Designing a Small Binder for an Actinomycete Thioredoxin Family Protein

The target was a thioredoxin family protein from Actinomycetes.

Target sequence: MDVELLVIAECPHTAAALELLRQALAELGVPGQPVRTTIITDDARARERDFPGSPTFLIDGVDPFGQPSQPAALACRLYDTPAGRRPIPDATRLRDALSAARRAHR

Starting binder sequence: MKEYRLVITKLEEKGKYYWVEVTIKVDGDRYIYNRGVSKEEYERLKKFKGQEFIITEDISVDEAFELFLKLLQ

Predicted starting complex, target first:
Amino acid sequence: MDVELLVIAECPHTAAALELLRQALAELGVPGQPVRTTIITDDARARERDFPGSPTFLIDGVDPFGQPSQPAALACRLYDTPAGRRPIPDATRLRDALSAARRAHR
Amino acid sequence: MKEYRLVITKLEEKGKYYWVEVTIKVDGDRYIYNRGVSKEEYERLKKFKGQEFIITEDISVDEAFELFLKLLQ
Repeated sequence: MDVELLVIAECPHTAAALELLRQALAELGVPGQPVRTTIITDDARARERDFPGSPTFLIDGVDPFGQPSQPAALACRLYDTPAGRRPIPDATRLRDALSAARRAHR
Repeated sequence: MKEYRLVITKLEEKGKYYWVEVTIKVDGDRYIYNRGVSKEEYERLKKFKGQEFIITEDISVDEAFELFLKLLQ
């Protein structure tokens, strides 16, 4: 399984996003799964990665929160969660996406 | 050949887990890896915090990260 976190430089939500991933991986019994954080530094990099804003989570190269026609942006991103619009995604949905990816690698 | 510069930039005990952060620079790009490790590995890695290592190999950044931690065991 490949787990990547995409952020802009100085993203104020990087620590919270990383903690969300660490907690989910620990709960799934795989704290040893590496998380790679990639800094998106310019608009060309953002377009190359189809980066919809910071932070973005990629699991096996797929954004589990991605929507069709979402434009690339060198900017902050908002997520729809049960608690409203937030700068990081719902923890249960992220964990479920990681769990599904683990099962696919069996 | 690629020249990887690797540094353990953070070690953190949180809950019952031991977390290691490695920053890797290669070809003008920067990558930050985080993973959980055993307590024994954590204690061995602590003494290398902040120390820069250079690995020159024709491998991926993911492979460089894994090789780096393996070499410090």

Every structure and binding outcome here is a computed prediction, and none was checked by experiment.

Trial 1. When Y33H was introduced, the predicted verdict for binding was severe impairment. The binder's Y33, on its third strand, had packed against the target's R36, and with histidine there the binder found no reliable placement. A tyrosine ring offers a broad face to an arginine, and the smaller, more polar histidine was probably a poor stand-in.

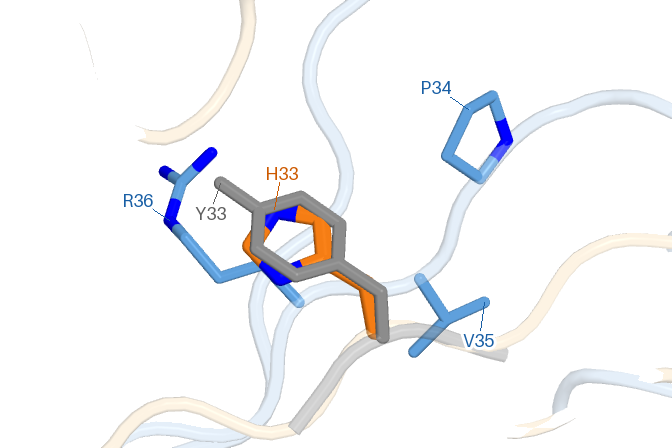
Y33H on the earlier design's pose near target P34, V35 and R36, with the old side chain gray, the new one orange and target residues blue. The close-ups each come from a single predicted structure, whose polar contacts are dashed; only those that persist from model to model count as bonds in the text.

Trial 2. For the E12K + E66K variant, predicted affinity fell far below the running best. On the binder's first strand, E12 had formed a salt bridge with target R22, while E66, on the second helix, had only grazed target P34. Neither lysine held a contact, and the binder docked differently. Reversing the charge facing R22 was a plausible cause, but the substitutions were not tested separately.

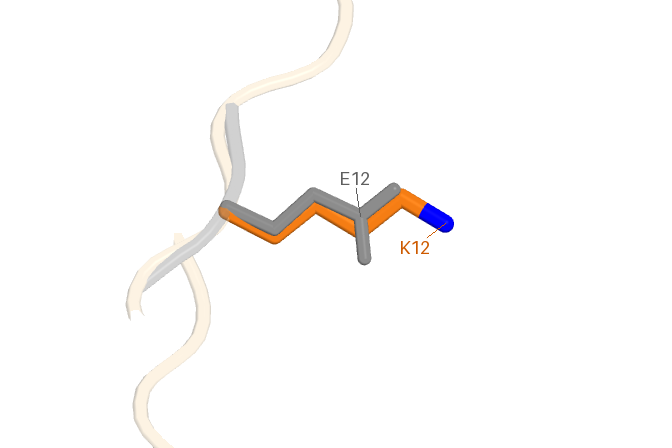
E12K, with the old binder laid onto the new pose and no target residue near enough to draw.

Trial 3. The predicted consequence of D29I was greatly weakened binding. The binder's D29, on the third strand, had made a salt bridge with R45 on a target helix. Isoleucine cannot pair with that charge, and no dependable pose emerged, suggesting that the bridge helped anchor the strand.

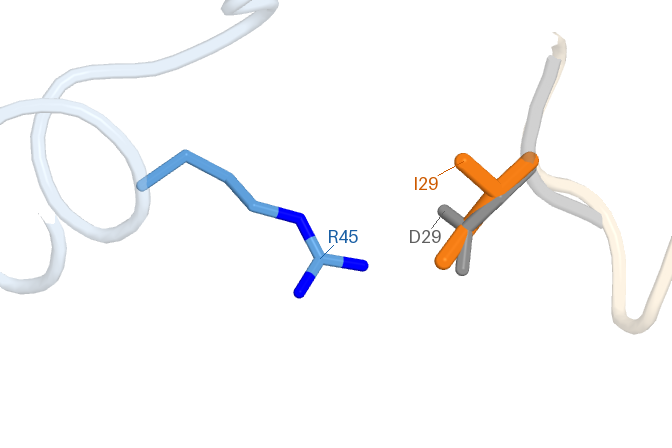
D29I on the earlier design's pose, beside target R45.

Trial 4. Introducing Y17E into the binder lowered its predicted affinity. Y17, on the second strand, had rested on target A26 and P31. Glutamate instead formed a salt bridge with target R22, while binder E12 lost its own bridge to that arginine and binder K14 shifted its packing from target E19 to R22. Apparently, nonpolar contact had been given up merely to exchange one ion pair for another.

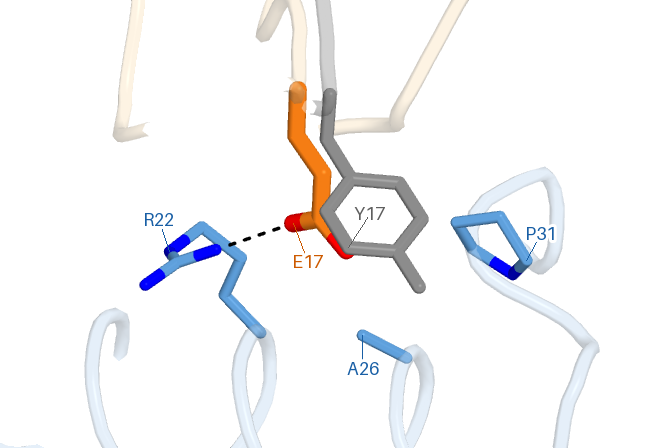
Y17E with target R22, A26 and P31.

Trial 5. With N34P, the modelled verdict was a major impairment of binding. The binder's N34, on the third strand, had touched target L18 and made a backbone hydrogen bond with target V35. Proline has no amide hydrogen to donate and fits poorly in a strand, which may explain why the variant had no credible pose.

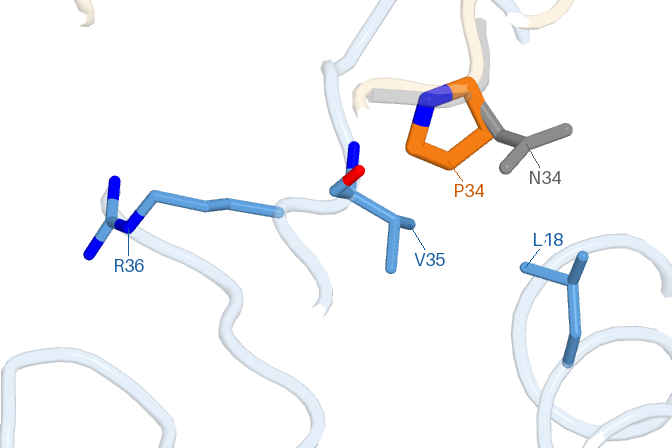
N34P on the earlier design's pose, near target L18, V35 and R36.

Trial 6. For the N34R variant, computed affinity dropped steeply relative to the running best. The binder took a different pose, in which arginine kept neither the packing on target L18 nor the backbone bond to target V35. A long, positive side chain may have been unwelcome beside that leucine and the target's nearby R22.

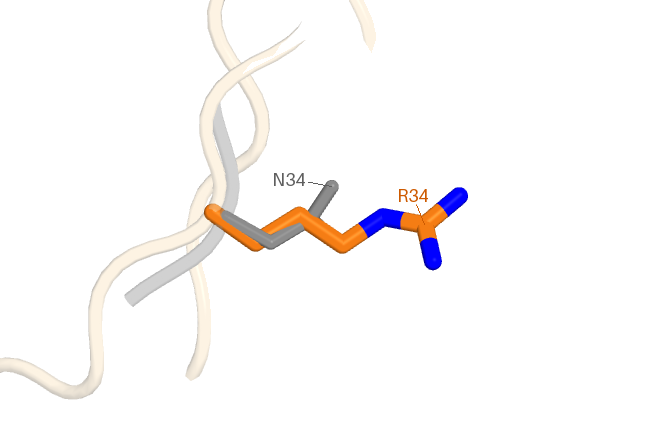
N34R, with the old binder laid onto the new pose and no target residue within drawing range.

Trial 7. The expected consequence of R35I + K47P was essentially preserved binding. The binder's R35, on the third strand, had only brushed the target loop from P31 to P34, whereas isoleucine packed against G32 and P34 there. Binder position 47, in the first helix, had no lasting target contact as either residue. The added packing brought no net gain in this pairing, and neither substitution was carried forward.

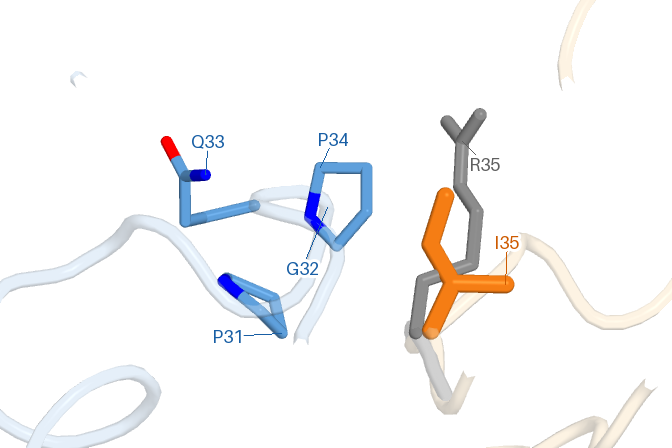
R35I with target P31, G32, Q33 and P34.

Trial 8. Introducing W19Y + E41A sharply lowered the binder's predicted affinity. W19, on the second strand, had lain against target R22 and P31, but the binder now sat differently and tyrosine held no stable contact. Binder position 41, in the first helix, did not engage the target before or after. Losing the larger ring could have mattered, though an indirect effect of E41A could not be excluded.

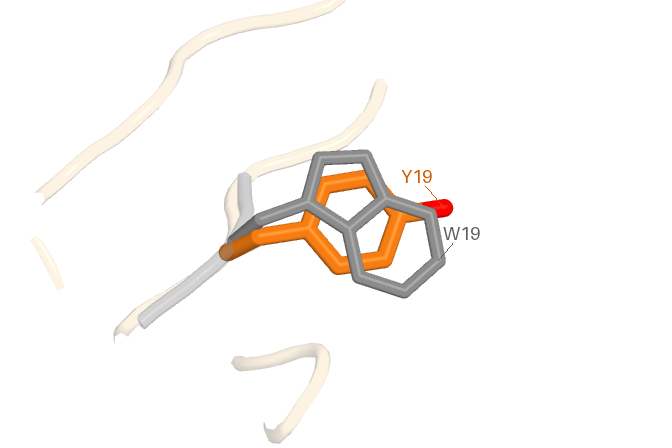
W19Y, with the old binder laid onto the new pose and no target residue close enough to show.

Trial 9. When N34Y was introduced, the predicted verdict for binding was improvement. Tyrosine kept the contact with target L18 and the backbone bond to target V35, and also packed on target R22. Binder K14 moved its packing from target E19 to R22, and binder E12 lost its salt bridge. Farther along the third strand, binder R30 gained packing and a backbone hydrogen bond with target I39. Fuller coverage of the target helix and longer strand pairing probably outweighed the losses, and this became the running best.

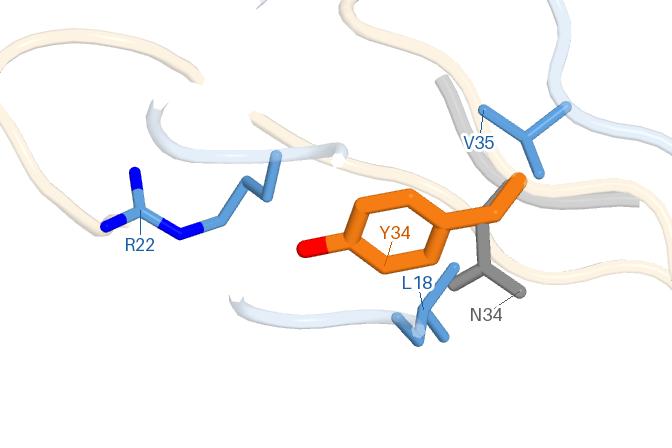
N34Y with target L18, R22 and V35.

Trial 10. For the R30T variant, predicted affinity rose above the running best. Threonine made the same backbone bond and packing with target I39 as arginine had, so the contacts did not explain the gain. As a branched residue that favors strands, it may have steadied the pairing. R30T was carried forward alongside N34Y.

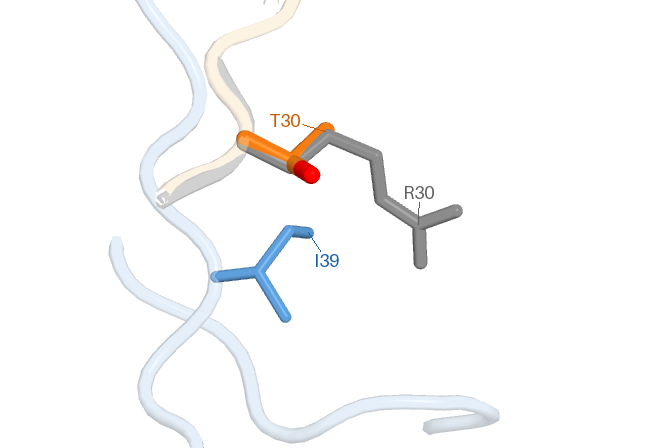
R30T beside target I39.

Trial 11. The modelled consequence of Y17L was weakened binding. The binder's tyrosine had spanned target A26 and P31, whereas leucine reached only P31. Taken with the glutamate result, this suggested that nonpolar character alone was insufficient and that the position needed the reach of a ring.

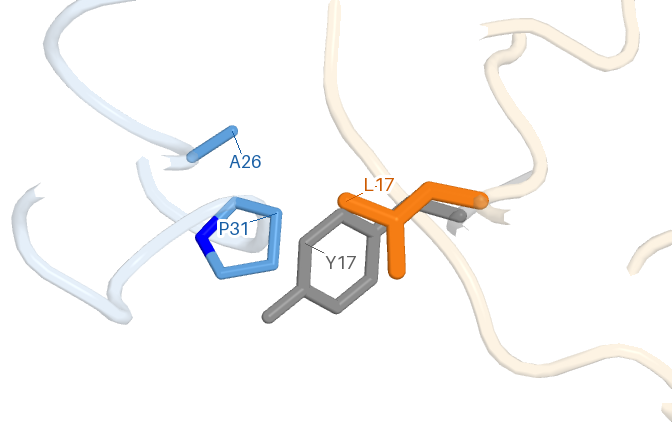
Y17L with target A26 and P31.

Trial 12. Introducing W19Y + Y34L raised the binder's predicted affinity. W19 had by now been packing on target R22, A26 and P31; tyrosine gave up A26, kept the others and added a hydrogen bond to R22. Leucine at binder position 34 retained the packing on target L18 and R22 and the backbone bond to V35. The pair may have fitted better around R22, but neither substitution could be credited alone. Both joined R30T in the running best. W19Y had fared badly with E41A in the starting design, so its surroundings seemed to matter.

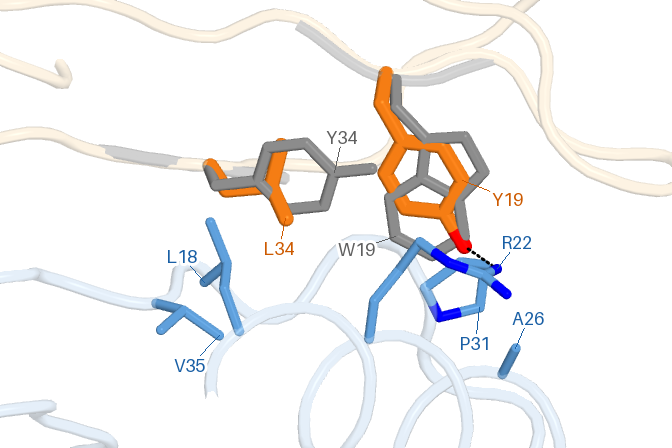
Y34L and W19Y with target L18, R22, A26, P31 and V35.

Trial 13. With R35E, the computed verdict for binding was impairment. In the running best, binder R35 packed on target G32 and P34 and donated a hydrogen bond to the G32 backbone. Glutamate kept the packing but could not act as a donor. That loss or the negative charge may have been responsible, although isoleucine, also no donor, had been tolerated earlier, when R35 barely met this loop.

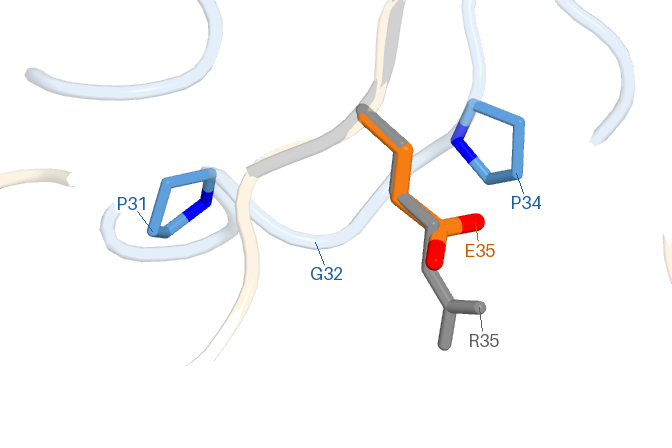
R35E with target P31, G32 and P34.

Trial 14. For the F65L variant, expected affinity fell relative to the running best. F65, on the binder's second helix, had packed on target P34, and leucine still did. Binder Y33 gained contact with that proline, but binder R35 lost both its hydrogen bond and its packing with target G32. Aromatic rings sit well against proline, and phenylalanine perhaps held this loop in a better position.

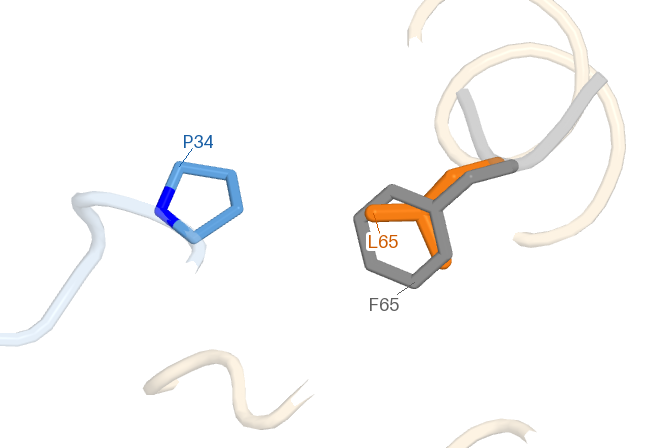
F65L beside target P34.

Trial 15. The predicted consequence of I32R was drastically weakened binding. The binder's I32, on the third strand, had made a backbone hydrogen bond with target T37; with arginine, the pose changed and the position lost touch with the target. Since the original contact ran through the backbone, isoleucine's role was probably to keep the strand in shape for pairing.

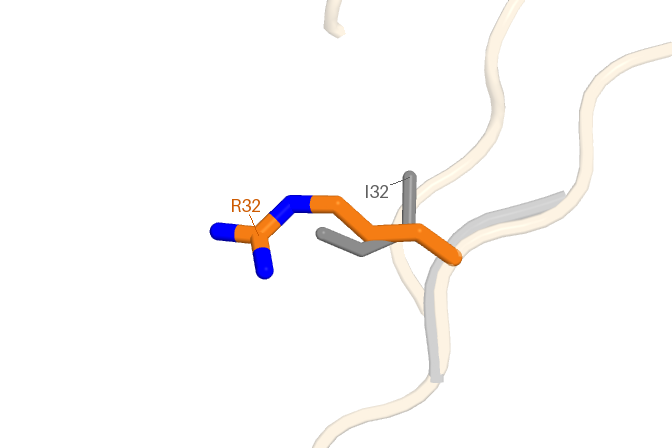
I32R, with the old binder laid onto the new pose and no target residue near enough to draw.

Trial 16. Introducing L34D lowered the binder's modelled affinity. Aspartate kept the contacts with target L18 and V35 and replaced packing on target R22 with a salt bridge. Binder E12 also regained its bridge to R22, but binder K14 stopped packing on that arginine and binder Y19 lost its hydrogen bond to it. Here R22 seemed better served by close packing than by additional opposite charges.

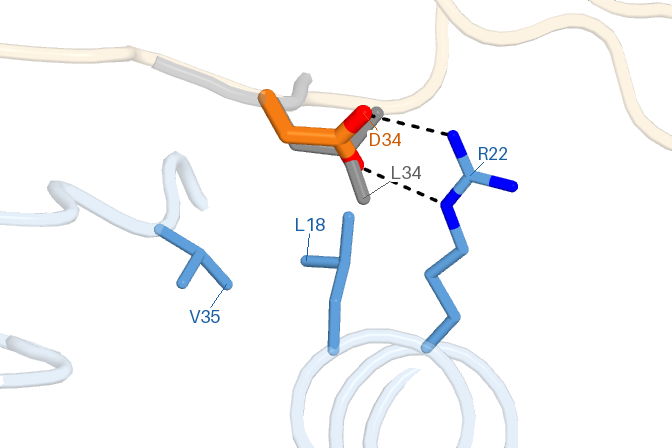
L34D with target L18, R22 and V35.

Trial 17. When L34Q was introduced, the predicted verdict for binding was severe impairment. Glutamine still touched target L18 and bonded to the V35 backbone, but no longer packed on R22. Binder K14 and Y19 lost the same interactions with R22 as in the aspartate variant, and binder R35 stopped packing on target G32. The absence of a compensating salt bridge might explain the steeper fall.

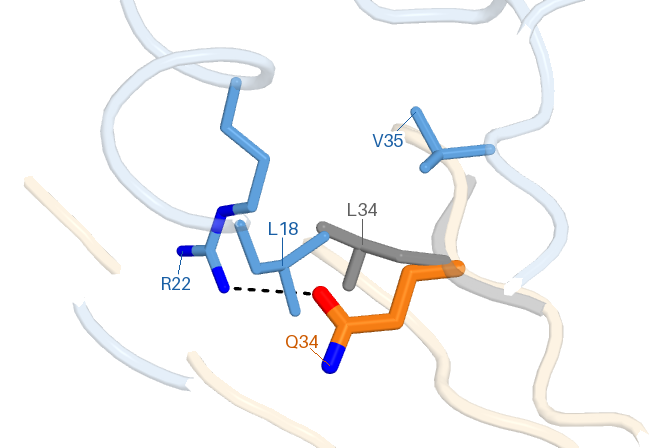
L34Q with target L18, R22 and V35.

The best design overall came from trial 12 and differed from the start by W19Y + R30T + N34L. It was predicted to bind far better than the starting design, with a confidently modelled interface.

Final binder sequence: MKEYRLVITKLEEKGKYYYVEVTIKVDGDTYIYLRGVSKEEYERLKKFKGQEFIITEDISVDEAFELFLKLLQ

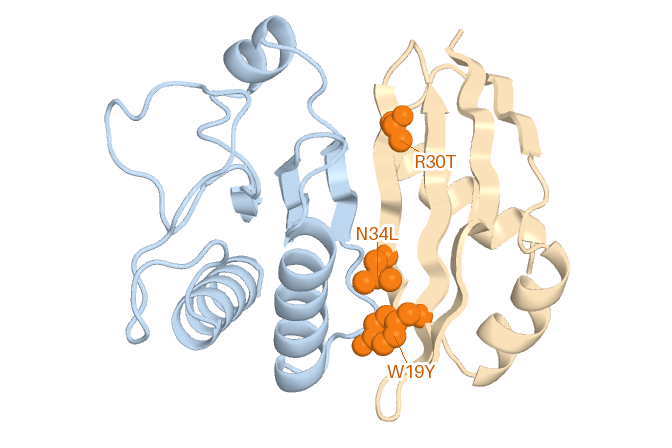
The whole final complex, with the target pale blue, the binder pale orange and side chains that differ from the start as orange spheres.

The predictions favored a binder whose third strand paired with the target's exposed strand, with binder T30, I32 and L34 making backbone bonds to target I39, T37 and V35, and binder G36 bonding to target P31 in the preceding loop. They preferred the branched threonine and isoleucine to arginine at binder positions 30 and 32. At position 34 they favored leucine or tyrosine, covering target L18 and R22, over asparagine, aspartate, glutamine, arginine or proline.

Around that strand, the predictions favored aromatic binder residues: Y17 across target A26 and P31, Y19 against R22 and P31 when accompanied by L34, Y33 on R36, and F65 on P34. Binder D29 was best left acidic for target R45, and arginine was preferred to glutamate at binder position 35. The modelled interface also included salt bridges from binder K14 to target E19 and from binder D62 to target R36, though neither position was varied. The changes to avoid were shrinking the rings at binder positions 17, 33 and 65, disturbing the paired strand, and trading snug packing for a salt bridge to target R22.